Editing a minibinder against a bacterial ChrR-like cupin

The target is a bacterial ChrR-like cupin domain-containing protein, or possibly one domain of it: MRNGPATIVDQLRSLELQEPGAAAAAVYDQPIALRLLYEDPASGEEHYLVRYPAGVRGRVHRHTAAHTIVVLEGRLDANGQVIGPGAYAHFPAGEPMQHQATAQGPCLFVLLFHGPFDVEVLGEQSGGC

The starting design is a helical minibinder of 89 residues: MKEIAKAENAIERMLRALERAGDAGDMKEAERIFKETGKLILKSIKDTKEELAKAKSEEDKKRLSAYLKAFKKYLPENKRIWGEALANQ

A model of the two together, with the target as the first chain:
Amino acid sequence: MRNGPATIVDQLRSLELQEPGAAAAAVYDQPIALRLLYEDPASGEEHYLVRYPAGVRGRVHRHTAAHTIVVLEGRLDANGQVIGPGAYAHFPAGEPMQHQATAQGPCLFVLLFHGPFDVEVLGEQSGGC
Amino acid sequence: MKEIAKAENAIERMLRALERAGDAGDMKEAERIFKETGKLILKSIKDTKEELAKAKSEEDKKRLSAYLKAFKKYLPENKRIWGEALANQ
């Protein structure tokens, strides 16, 4: 009818991850990896499992869609705030973002875009001060 | 450059939609997506080349070159997915 079948992944950690597209890759100074978990073309939602390597830095960017992050492993630097496993963070649509790993290790997180994924790297300023 | 990034993201979604339509046997929808995606890929190659010719910073040139490489890769991928949809009929 209007609802499709459930999407269930028993062990997120056992999924194989893939290279990002050029737009996502342009944000980072090292290769990241990701896996599409779920997509609803009607709502535009796109849900990903994402892995950052240790020490990866991200450029300041924005997404059209609001998005939510749940950290599974390691620590994520989200807009200068370091969050760890079990953390939930929601980011409003269109706000400047900067997400990166810490030097201490990689991180793994679920990323829920509440609409179609896009990314716009902001300005000619890079790095994030 | 944000339009180029939007196009790249849209193409990725359209390639997945083409695969879904082909897997579902919806060949009218698959053909529509294949043609629309092909047009967007070609336009994106053209637009990216134009922006690359105007780019001033090395950072912008690097990013535009990466987009151009991606779009050129998507073109045969679009054809491959469509071909698989046809072969499964």

The structures and outcomes here are all predictions, with no laboratory measurement of affinity behind them. Residues belong to the binder unless labelled as the target's.

One part of the site is acidic. On helix 1, R13, R16 and R20 form salt bridges to target E39 and E46, with target L36, P116 and F117 offering nonpolar surface alongside. Another part is made of small residues, target G21, A22 and A23, and is covered by E8 from helix 1 and Y67 from helix 3. Elsewhere, K2 lies against target E120, E59 pairs with target R59, and R63 rests on target A26. Each variant is made from and compared with the baseline, the best design up to that point.

With K6Y+R13V, computed binding goes down sharply, and the complex cannot be modelled reliably. K6 has no regular partner, whereas R13 pairs with target E46, leans on target P116 and hydrogen-bonds to the backbone of target F117. A valine side chain can make neither polar interaction, so R13V is the likelier cause, though the edits are not separated.

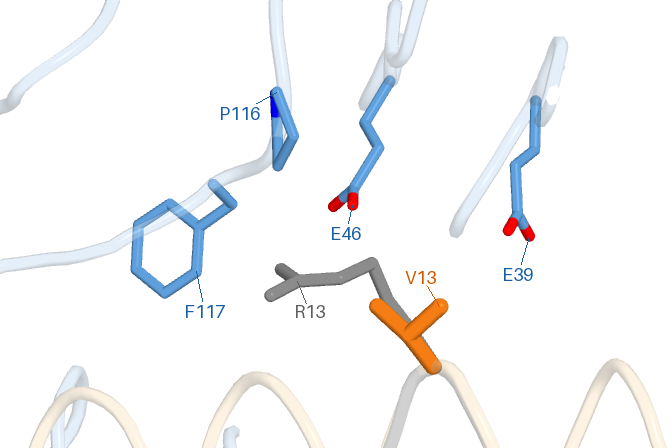
R13V is overlaid on the baseline pose near target E39, E46, P116 and F117, with the old side chain gray, the new one orange and target residues blue. These views use one predicted model apiece and draw its polar contacts as dashes; the text goes by what most predictions agree on, which may be fewer bonds.

R20L gives a much lower predicted affinity. Leucine cannot replace the salt bridge to target E39, and no convincing placement of the binder emerges, which suggests that this charge pair helps hold helix 1 in position.

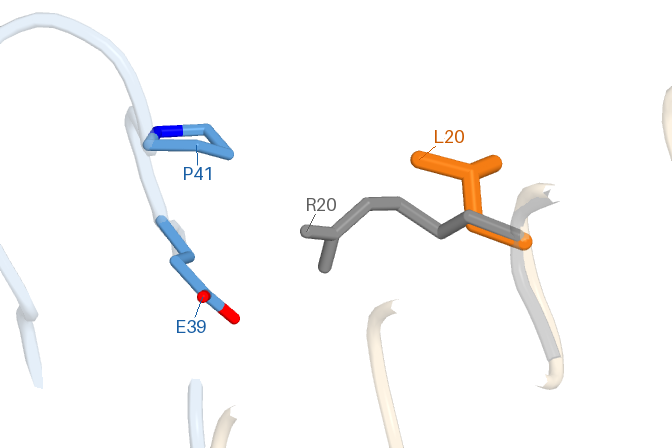
R20L is superposed on the baseline pose beside target E39 and P41.

P76K is far superior by the score and becomes the baseline. Neither residue at this helix 3 position makes a lasting contact with the target, although elsewhere D60 no longer sits close to the like charge of target E124. Proline lacks the amide hydrogen that helical hydrogen bonding needs, so a more regular helix 3 is a plausible explanation.

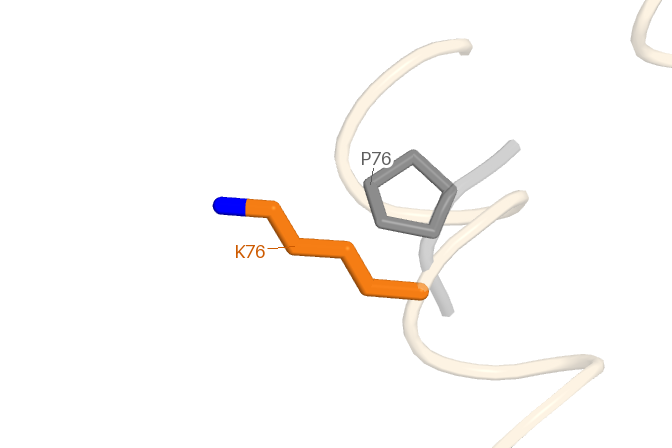
P76K is shown with no target residue near enough to draw.

A5I sends computed binding steeply down. On helix 1, the alanine just grazes target A23, and isoleucine adds only a glancing touch on target V119. These contacts do not explain so large an effect.

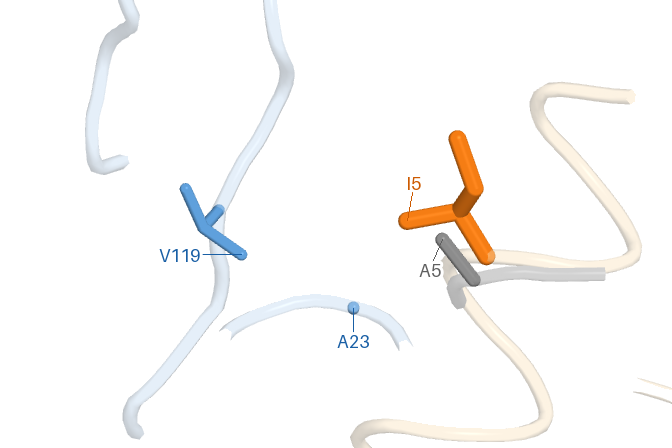
A5I appears with target A23 and V119.

For K2Y+Y67I, predicted affinity is far lower. In this baseline K2 forms a salt bridge with target E120, which the tyrosine trades for contact with target V121. Isoleucine at 67 still lies on target A22 and A23, but other contacts shift, and E59 loses its pairing with target R59. Either the lost charge or the lost ring at 67 could be responsible.

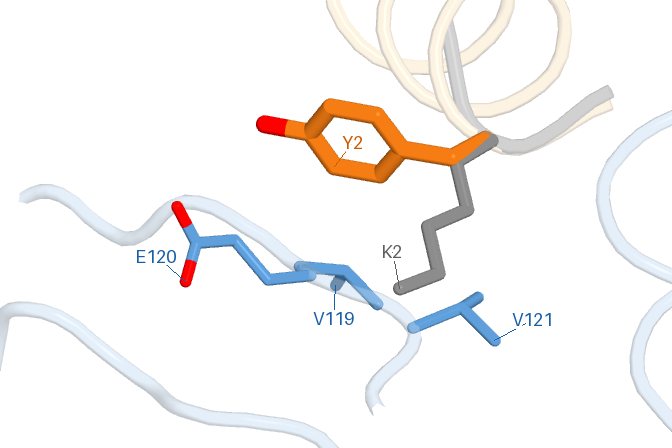
K2Y is shown near target V119, E120 and V121, with the baseline binder overlaid on the variant's pose.

R16A+R63E is markedly inferior by the score, and its binding mode is uncertain. R16 lies against target L36 and bridges target E39 and E46, a job well beyond alanine. R63E might relieve repulsion from target R59, but it also removes the salt bridge that R63 makes to target E124 in this baseline. The loss of R16 looks the more serious, but both edits may contribute.

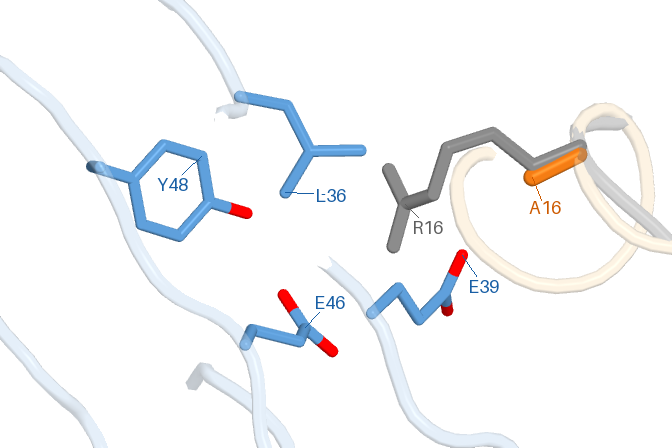
R16A is placed on the baseline pose among target L36, E39, E46 and Y48.

E59D leaves predicted affinity about the same and is not kept. Aspartate is one methylene shorter than glutamate yet still pairs with target R59, so either acid seems to serve.

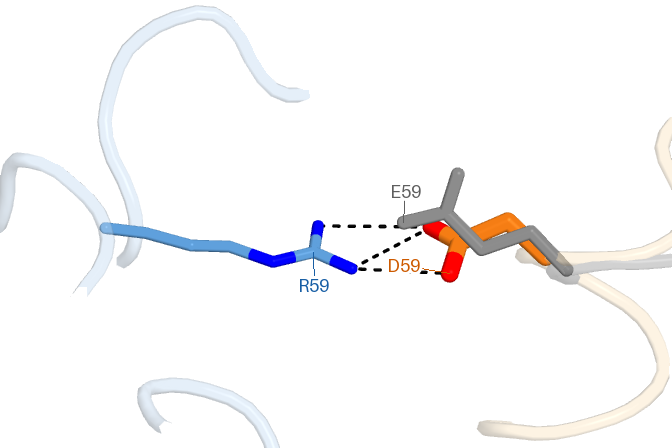
E59D is drawn with target R59.

With A70L, predicted affinity is much lower. This helix 3 alanine only brushes target A22, and the leucine variant has no dependable docked arrangement. There may be too little room here for a larger side chain.

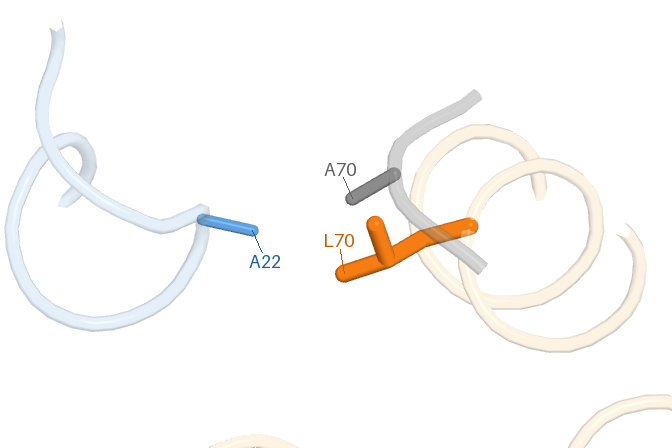
A70L is seen next to target A22.

A5Y takes computed binding a long way down. In place of alanine's light touch on target A23, the ring reaches target E120, while R63 loses its salt bridge to target E124. Since isoleucine also fares poorly here, position 5 appears to need a small residue for the binder to seat well.

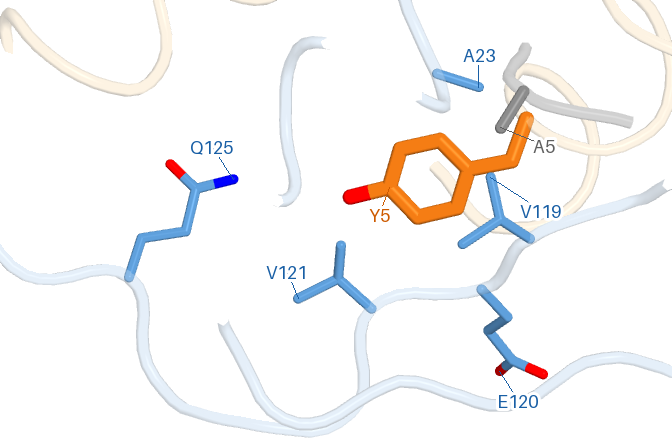
A5Y is shown with target A23, V119, E120, V121 and Q125.

E59D+Y67F has higher predicted affinity, and both edits pass into the baseline. D59 keeps the salt bridge to target R59 and F67 covers target A22 and A23 as tyrosine does, though R20 comes away from target P41. Because E59D alone is neutral, the gain probably comes from Y67F. A ring without a hydroxyl may suit the alanine methyl groups better, having no polar group to strip of water.

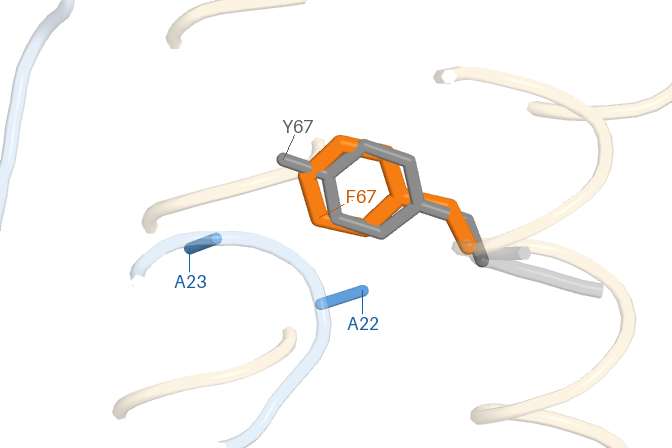
Y67F is pictured beside target A22 and A23.

N9Y is roughly level by the score, so asparagine stays. N9 on helix 1 contacts target F117 and D118. Tyrosine keeps these, extends to target A23 and V119, and hydrogen-bonds to the latter's backbone, but R13 loses contact with target P116. The gains and costs may cancel, a reminder that added contacts need not raise predicted affinity.

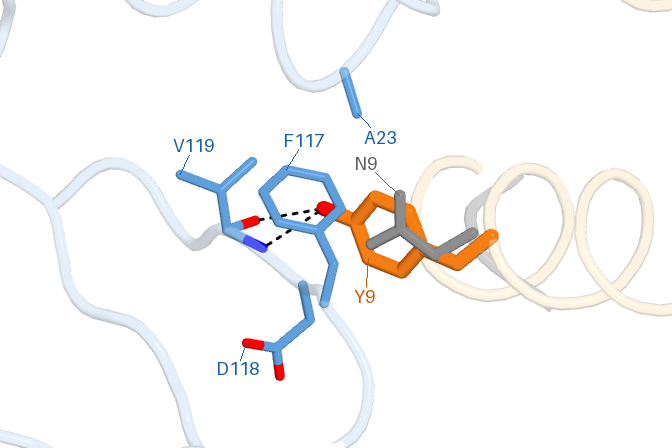
N9Y is drawn among target A23, F117, D118 and V119.

Under R13M, computed binding goes down heavily, and the binder has no well-defined position. Methionine is long and flexible, but it lacks the guanidinium group that can pair with target E46 and donate a hydrogen bond to the backbone of target F117. This single edit suggests that arginine's polar end is what matters.

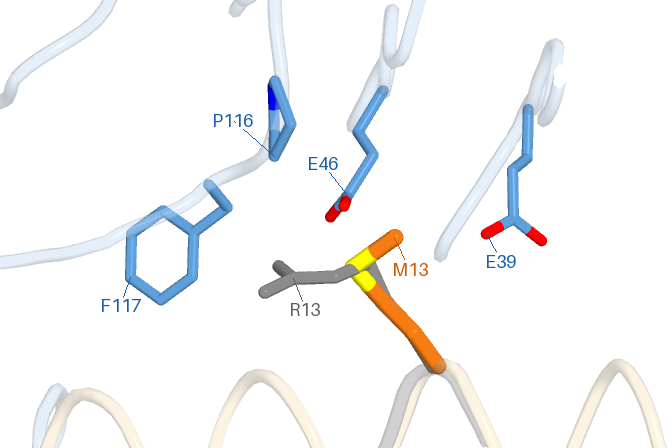
R13M is overlaid on the baseline pose with target E39, E46, P116 and F117.

F67V is far inferior by the score, with no trustworthy model of the complex. Valine is probably too short to cover target A22 and A23 as the ring does, and its beta-branching is less favorable in a helix. The earlier variant containing Y67I is consistent with a preference for an aromatic residue.

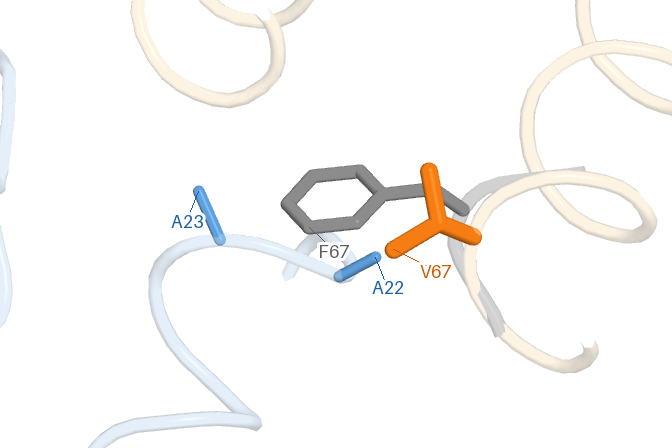
F67V is set on the baseline pose by target A22 and A23.

Predicted affinity is lower with R20H. Histidine, shorter than arginine and mostly uncharged, gives up the salt bridge to target E39 and finds no other stable partner, while N9 slips off target D118. The drop is smaller than for R20L on the starting design, but both point to a need for a long, positive side chain.

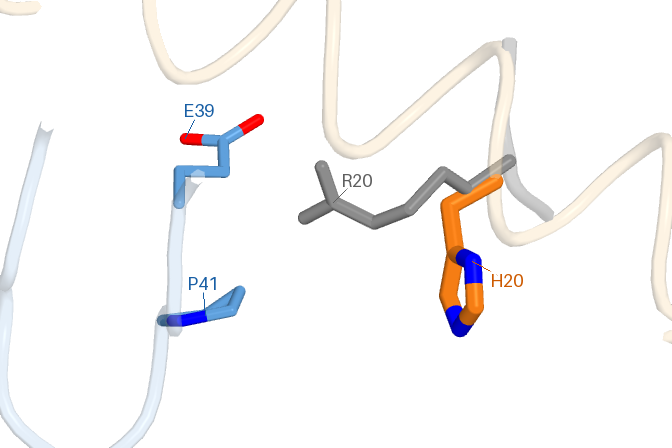
R20H appears alongside target E39 and P41.

R13M+D59E brings computed binding far down and leaves the docking unresolved. Both acids at 59 have already paired with target R59 about equally well. R13M, which removes the links to target E46 and F117, causes a large drop alone and is probably enough to explain this one.

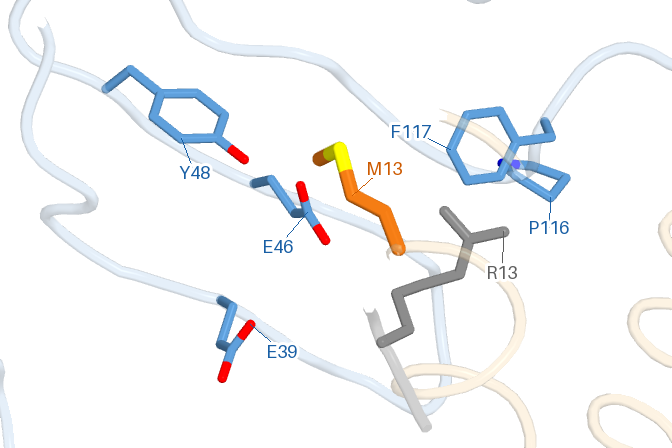
R13M is shown with target E39, E46, Y48, P116 and F117.

For R13I+A66K, predicted affinity is again much lower. The binder adopts a different pose, in which I13 lies against target N79, E95 and P96 instead of arginine's usual partners. K66 has no persistent contact, where alanine lightly touches target A22. Losing the R13 anchor would fit the other variants at that position, although A66K may add to the effect.

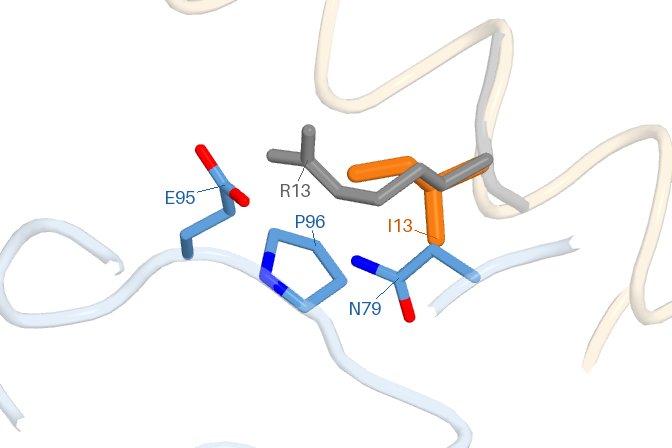
R13I is shown with target N79, E95 and P96, the baseline binder overlaid on the variant's pose.

With E12M+K54A, computed binding goes up, and the pair is carried forward. On helix 1, E12 only skims target G21, whereas methionine settles against it. Glycine leaves its backbone exposed, and a flexible nonpolar chain may cover that surface more readily than a carboxylate. Position 54, on helix 2, has no regular target contact before or after. The gain comes despite looser packing of N9 on target F117 and D118 and of R13 on target P116. E12M offers the more direct explanation, but neither edit is tested alone.

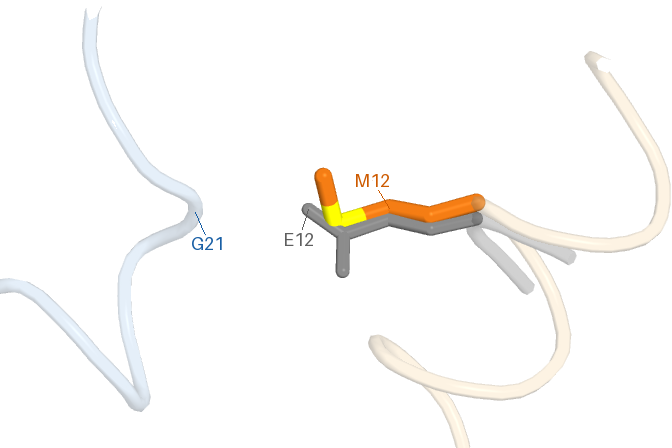
E12M is drawn next to target G21.

N9V+R63D is inferior by the score, and by a wide margin. Valine loses asparagine's faint contacts with target F117 and D118. R63 rests on target A26 despite the nearby positive charge of target R59, while aspartate scarcely reaches either, and the salt bridge from D59 to target R59 disappears. Any benefit from reversing the charge may be outweighed by these losses, though the share due to each edit is unknown.

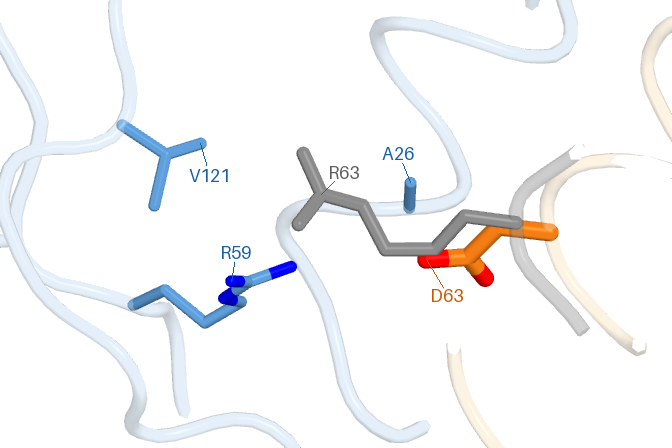
R63D is seen with target A26, R59 and V121.

A66I yields lower predicted affinity. Isoleucine turns alanine's slight touch on target A22 into fuller packing, so the contacts alone do not account for the drop. A bulky, beta-branched residue may disturb how helix 3 sits.

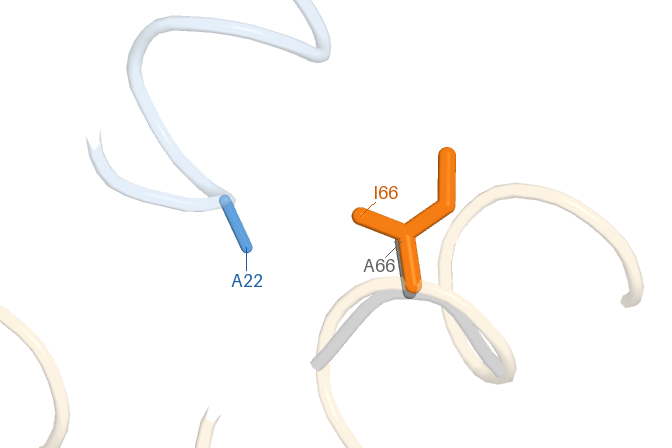
A66I is shown beside target A22.

The best design overall carries E12M+K54A+E59D+Y67F+P76K. Its predicted affinity is far higher than that of the starting design, and its interface is modelled with confidence.

Its sequence is: MKEIAKAENAIMRMLRALERAGDAGDMKEAERIFKETGKLILKSIKDTKEELAAAKSEDDKKRLSAFLKAFKKYLKENKRIWGEALANQ

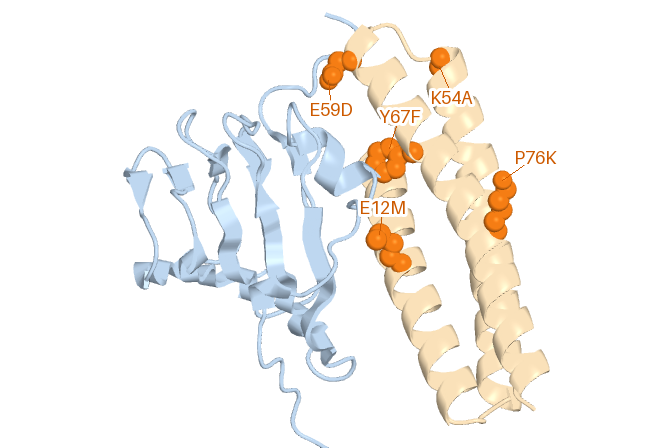
The whole final complex has the target in pale blue and the binder in pale orange, with side chains that differ from the start as orange spheres.

Against this target, the predictions favor arginines at 13, 16 and 20 on helix 1, facing target E39 and E46. Single edits support this at 13 and 20, while the case for 16 rests on its contacts and a paired edit. Over target G21, A22 and A23, they favor an aromatic ring at 67, preferably phenylalanine, and probably methionine at 12. E8 hydrogen-bonds to the target backbone there, though it is never varied. Either acid serves at 59 opposite target R59, and arginine at 63 on target A26 seems worth keeping, although acids replace it only in paired edits.

Away from the interface, the predictions strongly prefer lysine to proline at 76 in helix 3. They argue against uncharged replacements for the helix 1 arginines, a small branched residue at 67, and added bulk in place of the alanines at 5, 66 and 70.